The target is YjcF, a putative N-acetyltransferase from bacteria.

Target sequence, which may cover just one domain: MYTRCDRYENLANDLHRVRDAVFLIEQGVSAEKERDLFDQDCMHAVAYSEPEFPVATGRIDLQQLGKVGRVAVLKSHRRRGYGTLIMRALEQAARDAQLSHIWFHAQASAVPFYQSLGYQVSGTEFMEAGMEHVRMEKSITD

Starting design, a 76-residue minibinder: QTEEEAFGKLLYVLIDAYENGAPLEYAKEVIDLFVDKMKERARENGEDISPEFILIIAILKQIVPSLFRKREEEEQ

The predicted pose of the binder on its target:
């Protein structure tokens, strides 16, 4: 298993395979809502179980001071460390850009996973897209 | 989301995957996820999956893997 971290244009086919399966099919998110205008402004991570078989992805918006989003793992490959690989790759991209923090809005159900990686809740719960979310963050200079 | 809307997303994803060389194993994953979504939708609504879509699922499970496999063999 390995990861790549690169600009959108270099990973688009791979990251969209993962996003399509998870967001469009499994979660029923509309294509218009899933494919916003920020992908070309982000760095992207993709994790692979085999050469040319992407199984997980995530992105980080360095212009929003390290906002992570679009984190997805194929259902067949969950709980095998791919989510951790993605978050570590995005943390490194943030360090390389000399950011001091990473942050995101987590679904309430994912909070324990992110806490296991050292992220802390940094706000109150709120509704987004009909689901409970909470802001989480982590210092990456420590 | 209606059965028809979920099916439209499936077709979009499968066509894109086929045209861009996605492996057979990915197509199988997507079909399984679609079946799971159809079951979830039916349970949430207190309904059965319509007989038309039960037939469509059976056809997809036969034809789609065959198309991906044949494409992969021709690309060798």
């Amino acid at each position: 298993m390995y990861t790549r971290c690169d600009r959108y244009e270099n990973l688009a086919n791979d990251l969209h395979r993962v996003r399509d399966a998870v967001f469009l099919i499994e979660q029923g998110v509309s294509a218009e809502k899933e494919r916003d205008l920020f992908d070309q402004d982000c760095m992207h991570a993709v994790a692979y179980s085999e050469p040319e078989f992407p199984v997980a992805t995530g992105r980080i918006d360095l212009q929003q001071l390290g906002k992570v989003g679009r984190v997805a793992v194929l259902k067949s490959h969950r709980r095998r460390g791919y989510g951790t690989l993605i978050m570590r790759a995005l943390e490194q991209a943030a360090r390389d850009a000399q950011l001091s923090h990473i942050w995101f809005h987590a679904q309430a159900s994912a909070v324990p996973f992110y806490q296991s990686l050292g992220y802390q809740v940094s706000g109150t719960e709120f509704m987004e897209a009909g689901m409970e979310h909470v802001r989480m963050e982590k210092s990456i200079t420590d | 989301q209606t059965e028809e809307e979920a099916f439209g997303k499936l077709l979009y994803v499968l066509i894109d995957a086929y045209e861009n060389g996605a492996p057979l194993e990915y197509a199988k994953e997507v079909i399984d996820l679609f079946v799971d979504k159809m079951k979830e939708r039916a349970r949430e609504n207190g309904e059965d999956i319509s007989p038309e879509f039960i037939l469509i699922i059976a056809i997809l499970k036969q034809i789609v893997p065959s198309l991906f496999r044949k494409r992969e063999e021709e690309e060798q």

The site on YjcF follows a helical stretch carrying charged Arg17 and Asp20 and hydrophobic Ala21, Leu24 and Ile25, then continues into a loop at Gly28 to Ser30. It also takes in strand residues Glu50 and Phe53 and another loop, Leu74 to Ser76. The binder meets this surface mainly with its first two helices and the loop joining them. All structures here are computed models, and the binding outcomes are predicted from them rather than measured.

## Ala22Thr

The first mutant, Ala22Thr, is expected to reduce affinity relative to the starting design. Ala22 sits in the binder's connecting loop and rests against target Arg17. With threonine, the binder cannot be placed reliably, perhaps because a branched side chain fits poorly where a methyl group sat. The starting design remains the current lead.

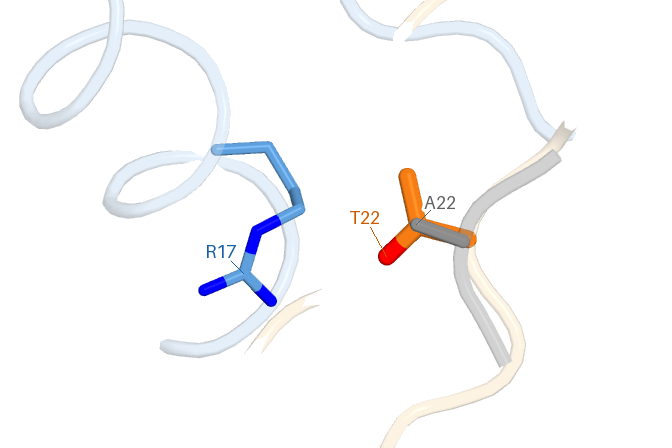
Ala22Thr beside target Arg17, with the old side chain in gray, the new one in orange and the target in blue. Dashes in these pictures mark polar contacts in a single prediction; the description keeps to bonds found in a majority of the models.

## Lys37Arg

Lys37Arg, in the binder's second helix, is expected to enhance affinity greatly. Lysine and arginine both only graze the target from Ile25 to Gly28, so the local contacts do not explain a gain this large. Elsewhere, binder Lys9 picks up a hydrogen bond to the backbone of target Val29, which may reflect a small shift in how the binder sits. This mutant becomes the current lead.

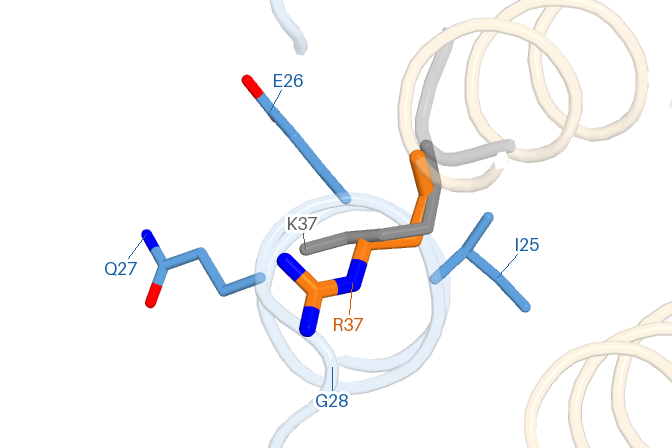
Lys37Arg with target Ile25, Glu26, Gln27 and Gly28.

## Lys9Gly + Glu25Asp + Asp36Lys

Together, Lys9Gly + Glu25Asp + Asp36Lys are expected to reduce affinity sharply. In the first helix, glycine gives up Lys9's hydrogen bonds to the target backbone at Gly28 and Val29. In the second, Asp25 still leans on target Phe53, but Lys36 turns a salt bridge with target Lys75 into a meeting of positive charges. Both losses are plausible causes, though neither is tested alone.

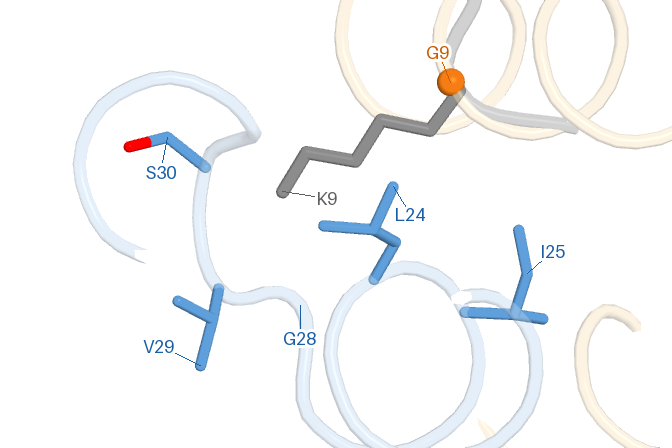
Lys9Gly near target Leu24, Ile25, Gly28, Val29 and Ser30.

## Asn20Gln + Val30Trp + Arg37Lys

Much lower affinity is expected for Asn20Gln + Val30Trp + Arg37Lys. In the current lead, the backbone of Asn20 hydrogen-bonds to target Arg17, while Val30, on the second helix, lightly brushes target Ala21 and Ile25. The mutant has no dependable binding geometry. Tryptophan may crowd the interface, but this combination also undoes the favorable Arg37, which the lead retains.

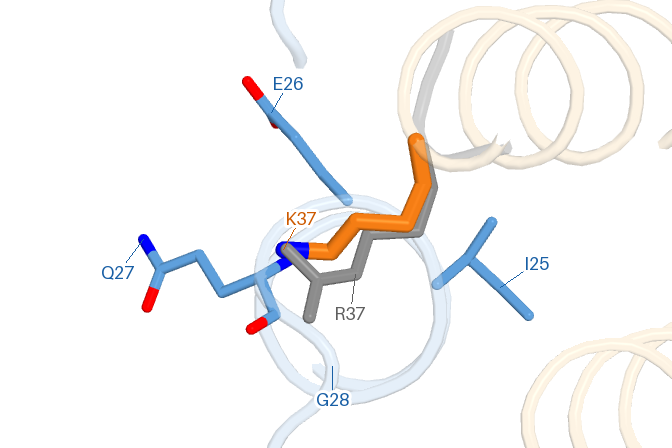
Arg37Lys, overlaid on the earlier design's pose, beside target Ile25 through Gly28.

## Gln1Ala + Leu10Met + Val13Trp

Gln1Ala + Leu10Met + Val13Trp is expected to reduce affinity substantially. Binder Gln1 and Leu10 make only glancing contact with target Gly28 and Ile25, respectively, whereas Val13 nestles against target Asp20, Leu24 and Ile25. The mutant's placement is uncertain. A bulky indole in valine's spot on the first helix is a likely culprit, although the other mutations could contribute.

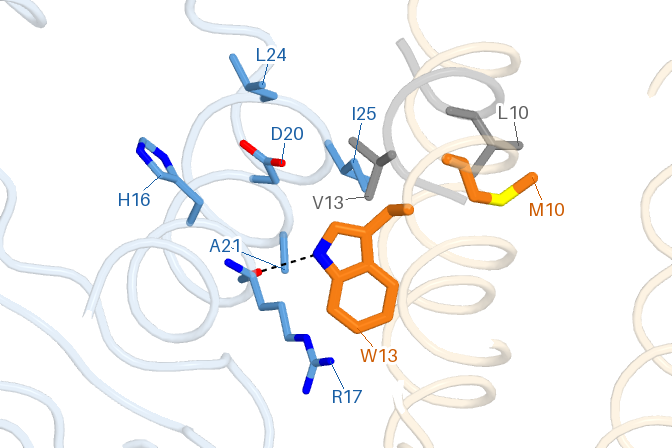
Val13Trp and Leu10Met facing target Arg17, Asp20, Ala21, Leu24 and Ile25.

## Glu29Lys

Reversing a charge with Glu29Lys is expected to reduce affinity markedly. From the second helix, the lead's Glu29 lies against target Leu74 and hydrogen-bonds to the backbone of Lys75 and Ser76, as well as the Ser76 side chain. No convincing complex emerges with lysine. It cannot accept hydrogen bonds as a carboxylate does, which probably makes it a poor partner for this loop.

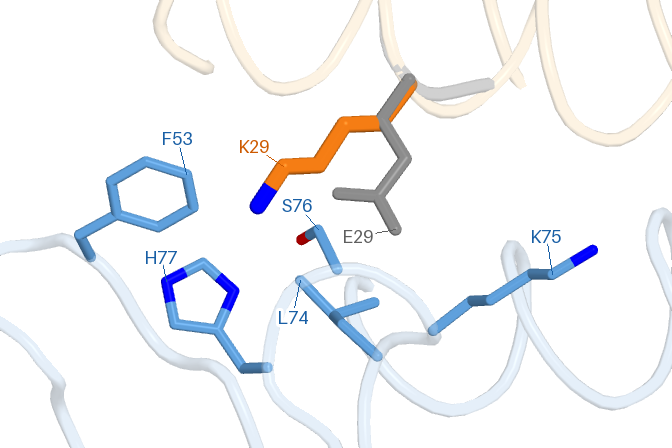
Glu29Lys, superimposed on the earlier design's pose, near target Leu74, Lys75 and Ser76.

## Tyr12Phe + Pro23Glu + Asp36Asn

For Tyr12Phe + Pro23Glu + Asp36Asn, the expectation is a large reduction in affinity. The lead's Tyr12, on the first helix, rests on target Leu24, its loop residue Pro23 skims target Arg17, and its Asp36 pairs with target Lys75. Neutralizing that salt bridge or loosening the loop could each be costly, but the modeled complex is too uncertain to show what happens.

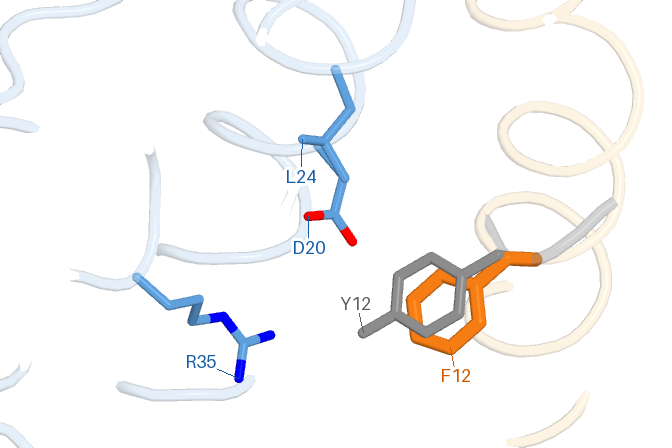
Tyr12Phe, placed on the earlier design's pose, with target Asp20, Leu24 and Arg35.

## Tyr26Met

On its own, Tyr26Met is expected to reduce affinity steeply. This second-helix tyrosine lies across target Arg17 and Ala21 and hydrogen-bonds to the Arg17 backbone. Methionine leaves the binder without a well-defined position. Its flexible chain offers neither a flat ring nor a hydroxyl, suggesting that one or both of those features matter.

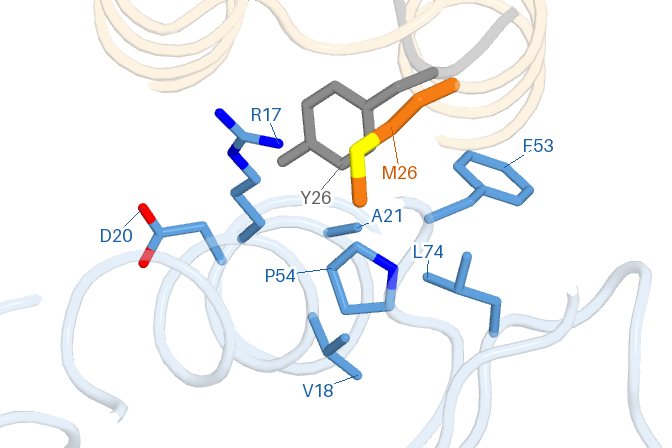
Tyr26Met among target Arg17, Ala21, Phe53 and Leu74.

## Gly21Asp + Ala22Tyr + Glu25Val

A major reduction in affinity is expected from Gly21Asp + Ala22Tyr + Glu25Val. In the lead's connecting loop, Gly21 grazes target Arg17 and Ala22 presses against it, while nearby Glu25 contacts target Phe53. The mutant's contacts cannot be assigned with confidence. As with Ala22Thr, enlarging position 22 may hurt, but so might losing a flexible glycine or shortening residue 25.

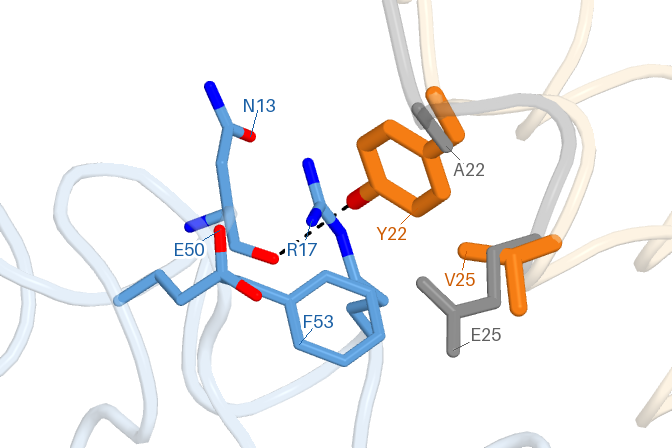
Ala22Tyr and Glu25Val with target Asn13, Arg17, Glu50 and Phe53.

## Pro23Thr

Pro23Thr is expected to leave affinity essentially unchanged. Where proline makes faint contact with target Arg17, threonine settles against target Phe53. This loop position apparently tolerates some change, though the new contact brings no clear benefit. The current lead keeps Pro23.

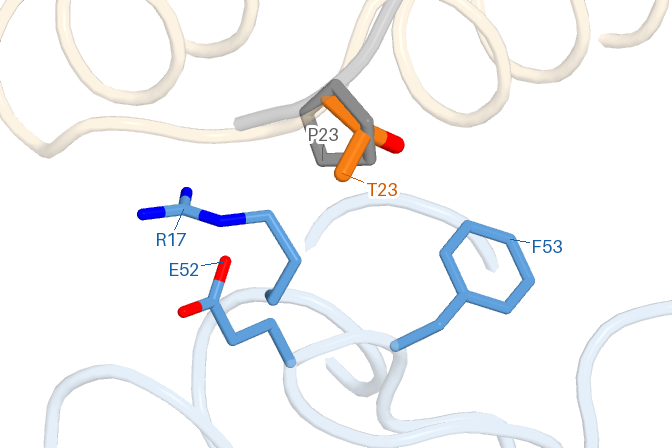
Pro23Thr near target Arg17, Glu52 and Phe53.

## Glu25Ser

With Glu25Ser, affinity is expected to fall considerably. The binder's glutamate sits close to the like-charged target Glu50, but it also lies against Phe53. Serine removes the charge and hardly reaches the aromatic ring. The lost packing seems to outweigh any relief from repulsion.

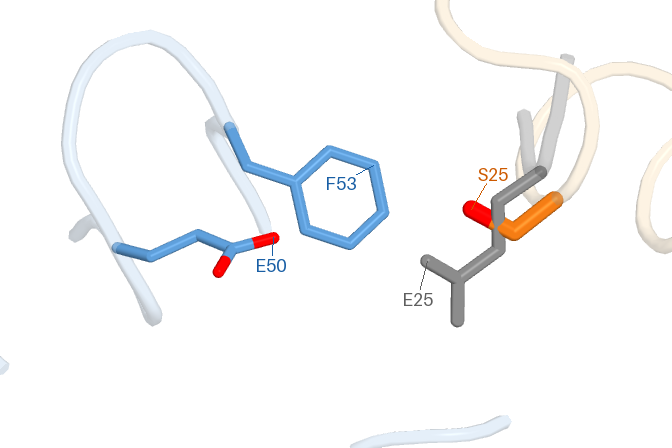
Glu25Ser opposite target Glu50 and Phe53.

## Leu10Val + Tyr26Phe + Glu29Pro

Combining Leu10Val + Tyr26Phe + Glu29Pro is expected to reduce affinity severely. Binder Leu10 only brushes target Ile25, but Tyr26 hydrogen-bonds to target Arg17, and Glu29 to target Lys75 and Ser76. The mutant yields no trustworthy arrangement. Phenylalanine and proline lack the groups that make those bonds, and proline may also distort the second helix, so several causes are possible.

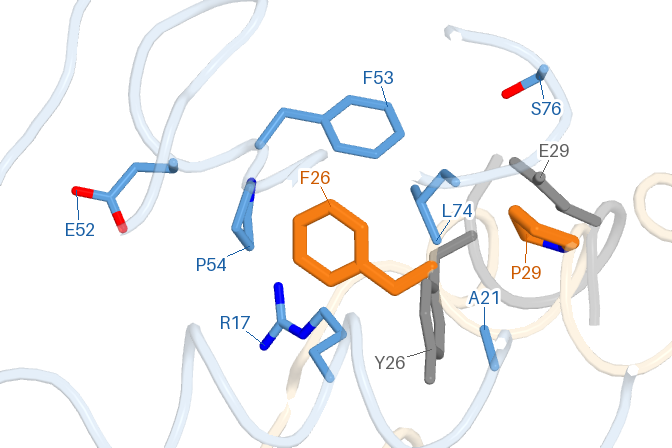
Tyr26Phe and Glu29Pro, overlaid on the earlier design's pose, with target Arg17, Ala21, Leu74 and Ser76.

## Val13His

Val13His is expected to reduce affinity by a wide margin. Valine fits against target Asp20, Leu24 and Ile25, whereas the larger, more polar histidine leaves the binding mode unresolved. Along with the earlier mutant containing Val13Trp, this suggests that the spot suits a compact hydrophobic side chain.

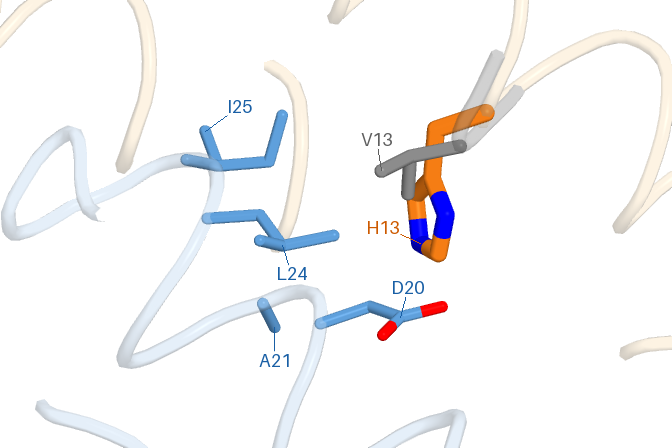
Val13His facing target Asp20, Ala21, Leu24 and Ile25.

## Lys9Gln

In the first helix, Lys9Gln is expected to enhance affinity. Lysine hydrogen-bonds to the target backbone at Gly28 and Val29. Glutamine instead bonds to the backbone of Leu24, Val29 and Ala31, and tucks against Leu24 and Ser30. An amide can both donate and accept hydrogen bonds, which probably suits this exposed backbone.

Elsewhere, binder Gln1 gains packing and a hydrogen bond with the backbone of target Gly28, and binder Leu10 closes onto target Ile25. Gln9 joins Arg37 in the current lead.

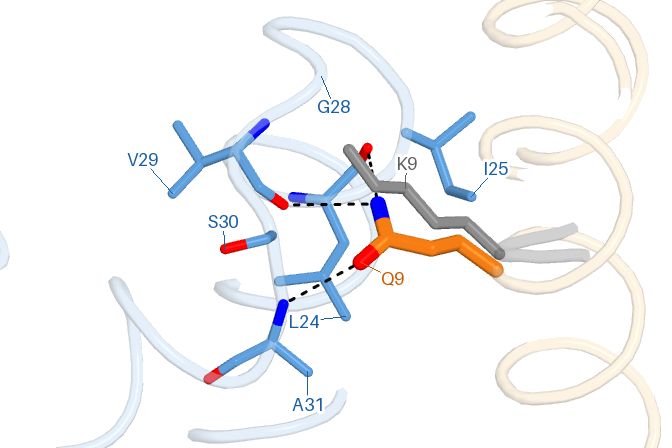
Lys9Gln with target Leu24, Ile25 and Gly28 through Ala31.

## Asn20Thr

Little change in affinity is expected from Asn20Thr. At the end of the first helix, threonine preserves the hydrogen bond from the binder's backbone to target Arg17 and adds one through its side chain. An extra bond need not pay off, possibly because it replaces bonds to water. Asn20 stays in the lead.

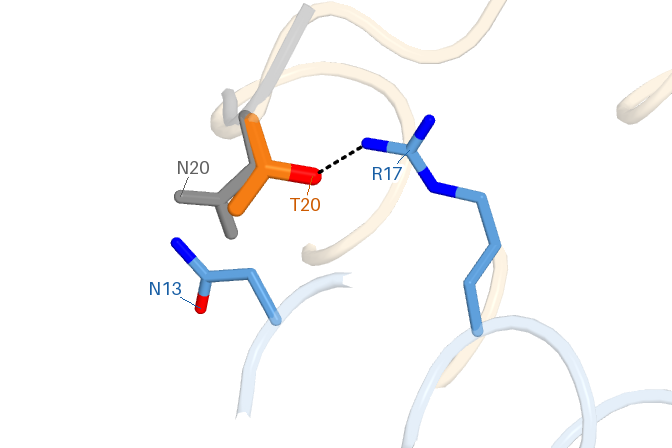
Asn20Thr beside target Asn13 and Arg17.

## Glu25Arg + Lys39Glu + Lys61Ala

Glu25Arg + Lys39Glu + Lys61Ala is expected to enhance affinity. Arg25 maintains the packing against target Phe53 that serine largely lost, and replaces the like-charge pairing with target Glu50 with a salt bridge. Positions 39 and 61, in the binder's second and third helices, have no persistent target contact before or after. Arg25 is therefore the likeliest explanation, though no mutant isolates it. All three mutations are carried forward.

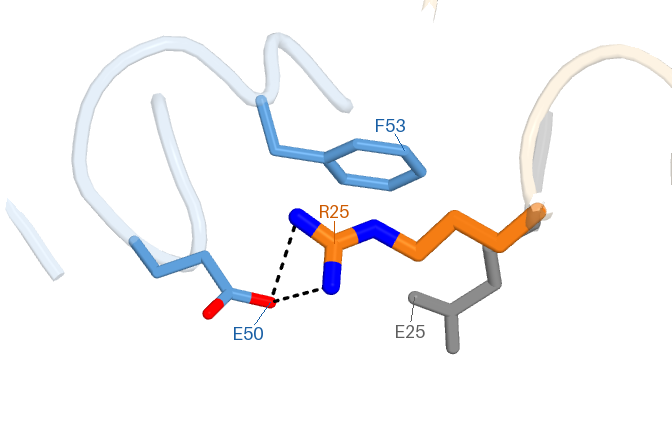
Glu25Arg with target Glu50 and Phe53.

## What YjcF wants from a binder

The best design overall carries Lys9Gln + Glu25Arg + Lys37Arg + Lys39Glu + Lys61Ala. Its interface is modeled with confidence, and its predicted affinity is far higher than that of the starting design.

Final sequence: QTEEEAFGQLLYVLIDAYENGAPLRYAKEVIDLFVDRMEERARENGEDISPEFILIIAILAQIVPSLFRKREEEEQ

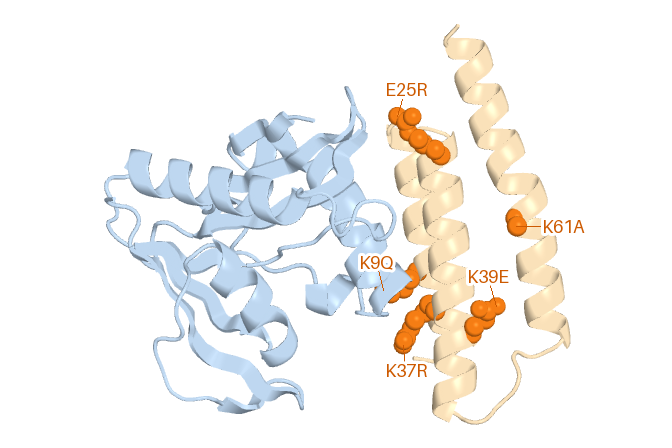
The whole final complex, with the target in pale blue, the binder in pale orange and side chains that differ from the start as orange spheres.

On the binder's first helix, the predictions favor glutamine at position 9 to engage the target backbone around Val29, and a compact hydrophobe such as valine at 13. Leu10 and Tyr12 extend the packing over target Ile25 and Leu24. In the connecting loop, a small alanine is preferred at 22, while threonine is tolerated at 23 and at nearby 20.

On the second helix, they favor Tyr26 against target Arg17 and a hydrogen-bond acceptor, Glu29, facing target Ser76. Position 25 appears to need enough length to reach target Phe53, probably best with a positive charge for target Glu50. Binder Leu33 supplies packing and Asp36 a salt bridge to target Lys75, although neither is probed alone. Arginine is strongly preferred to lysine at 37, despite its light contact.

The changes to avoid, by these predictions, are added bulk at binder positions 13 and 22, a short side chain at 25, and replacement of Tyr26 or Glu29. Giving up the negative charge at 36 also looks risky.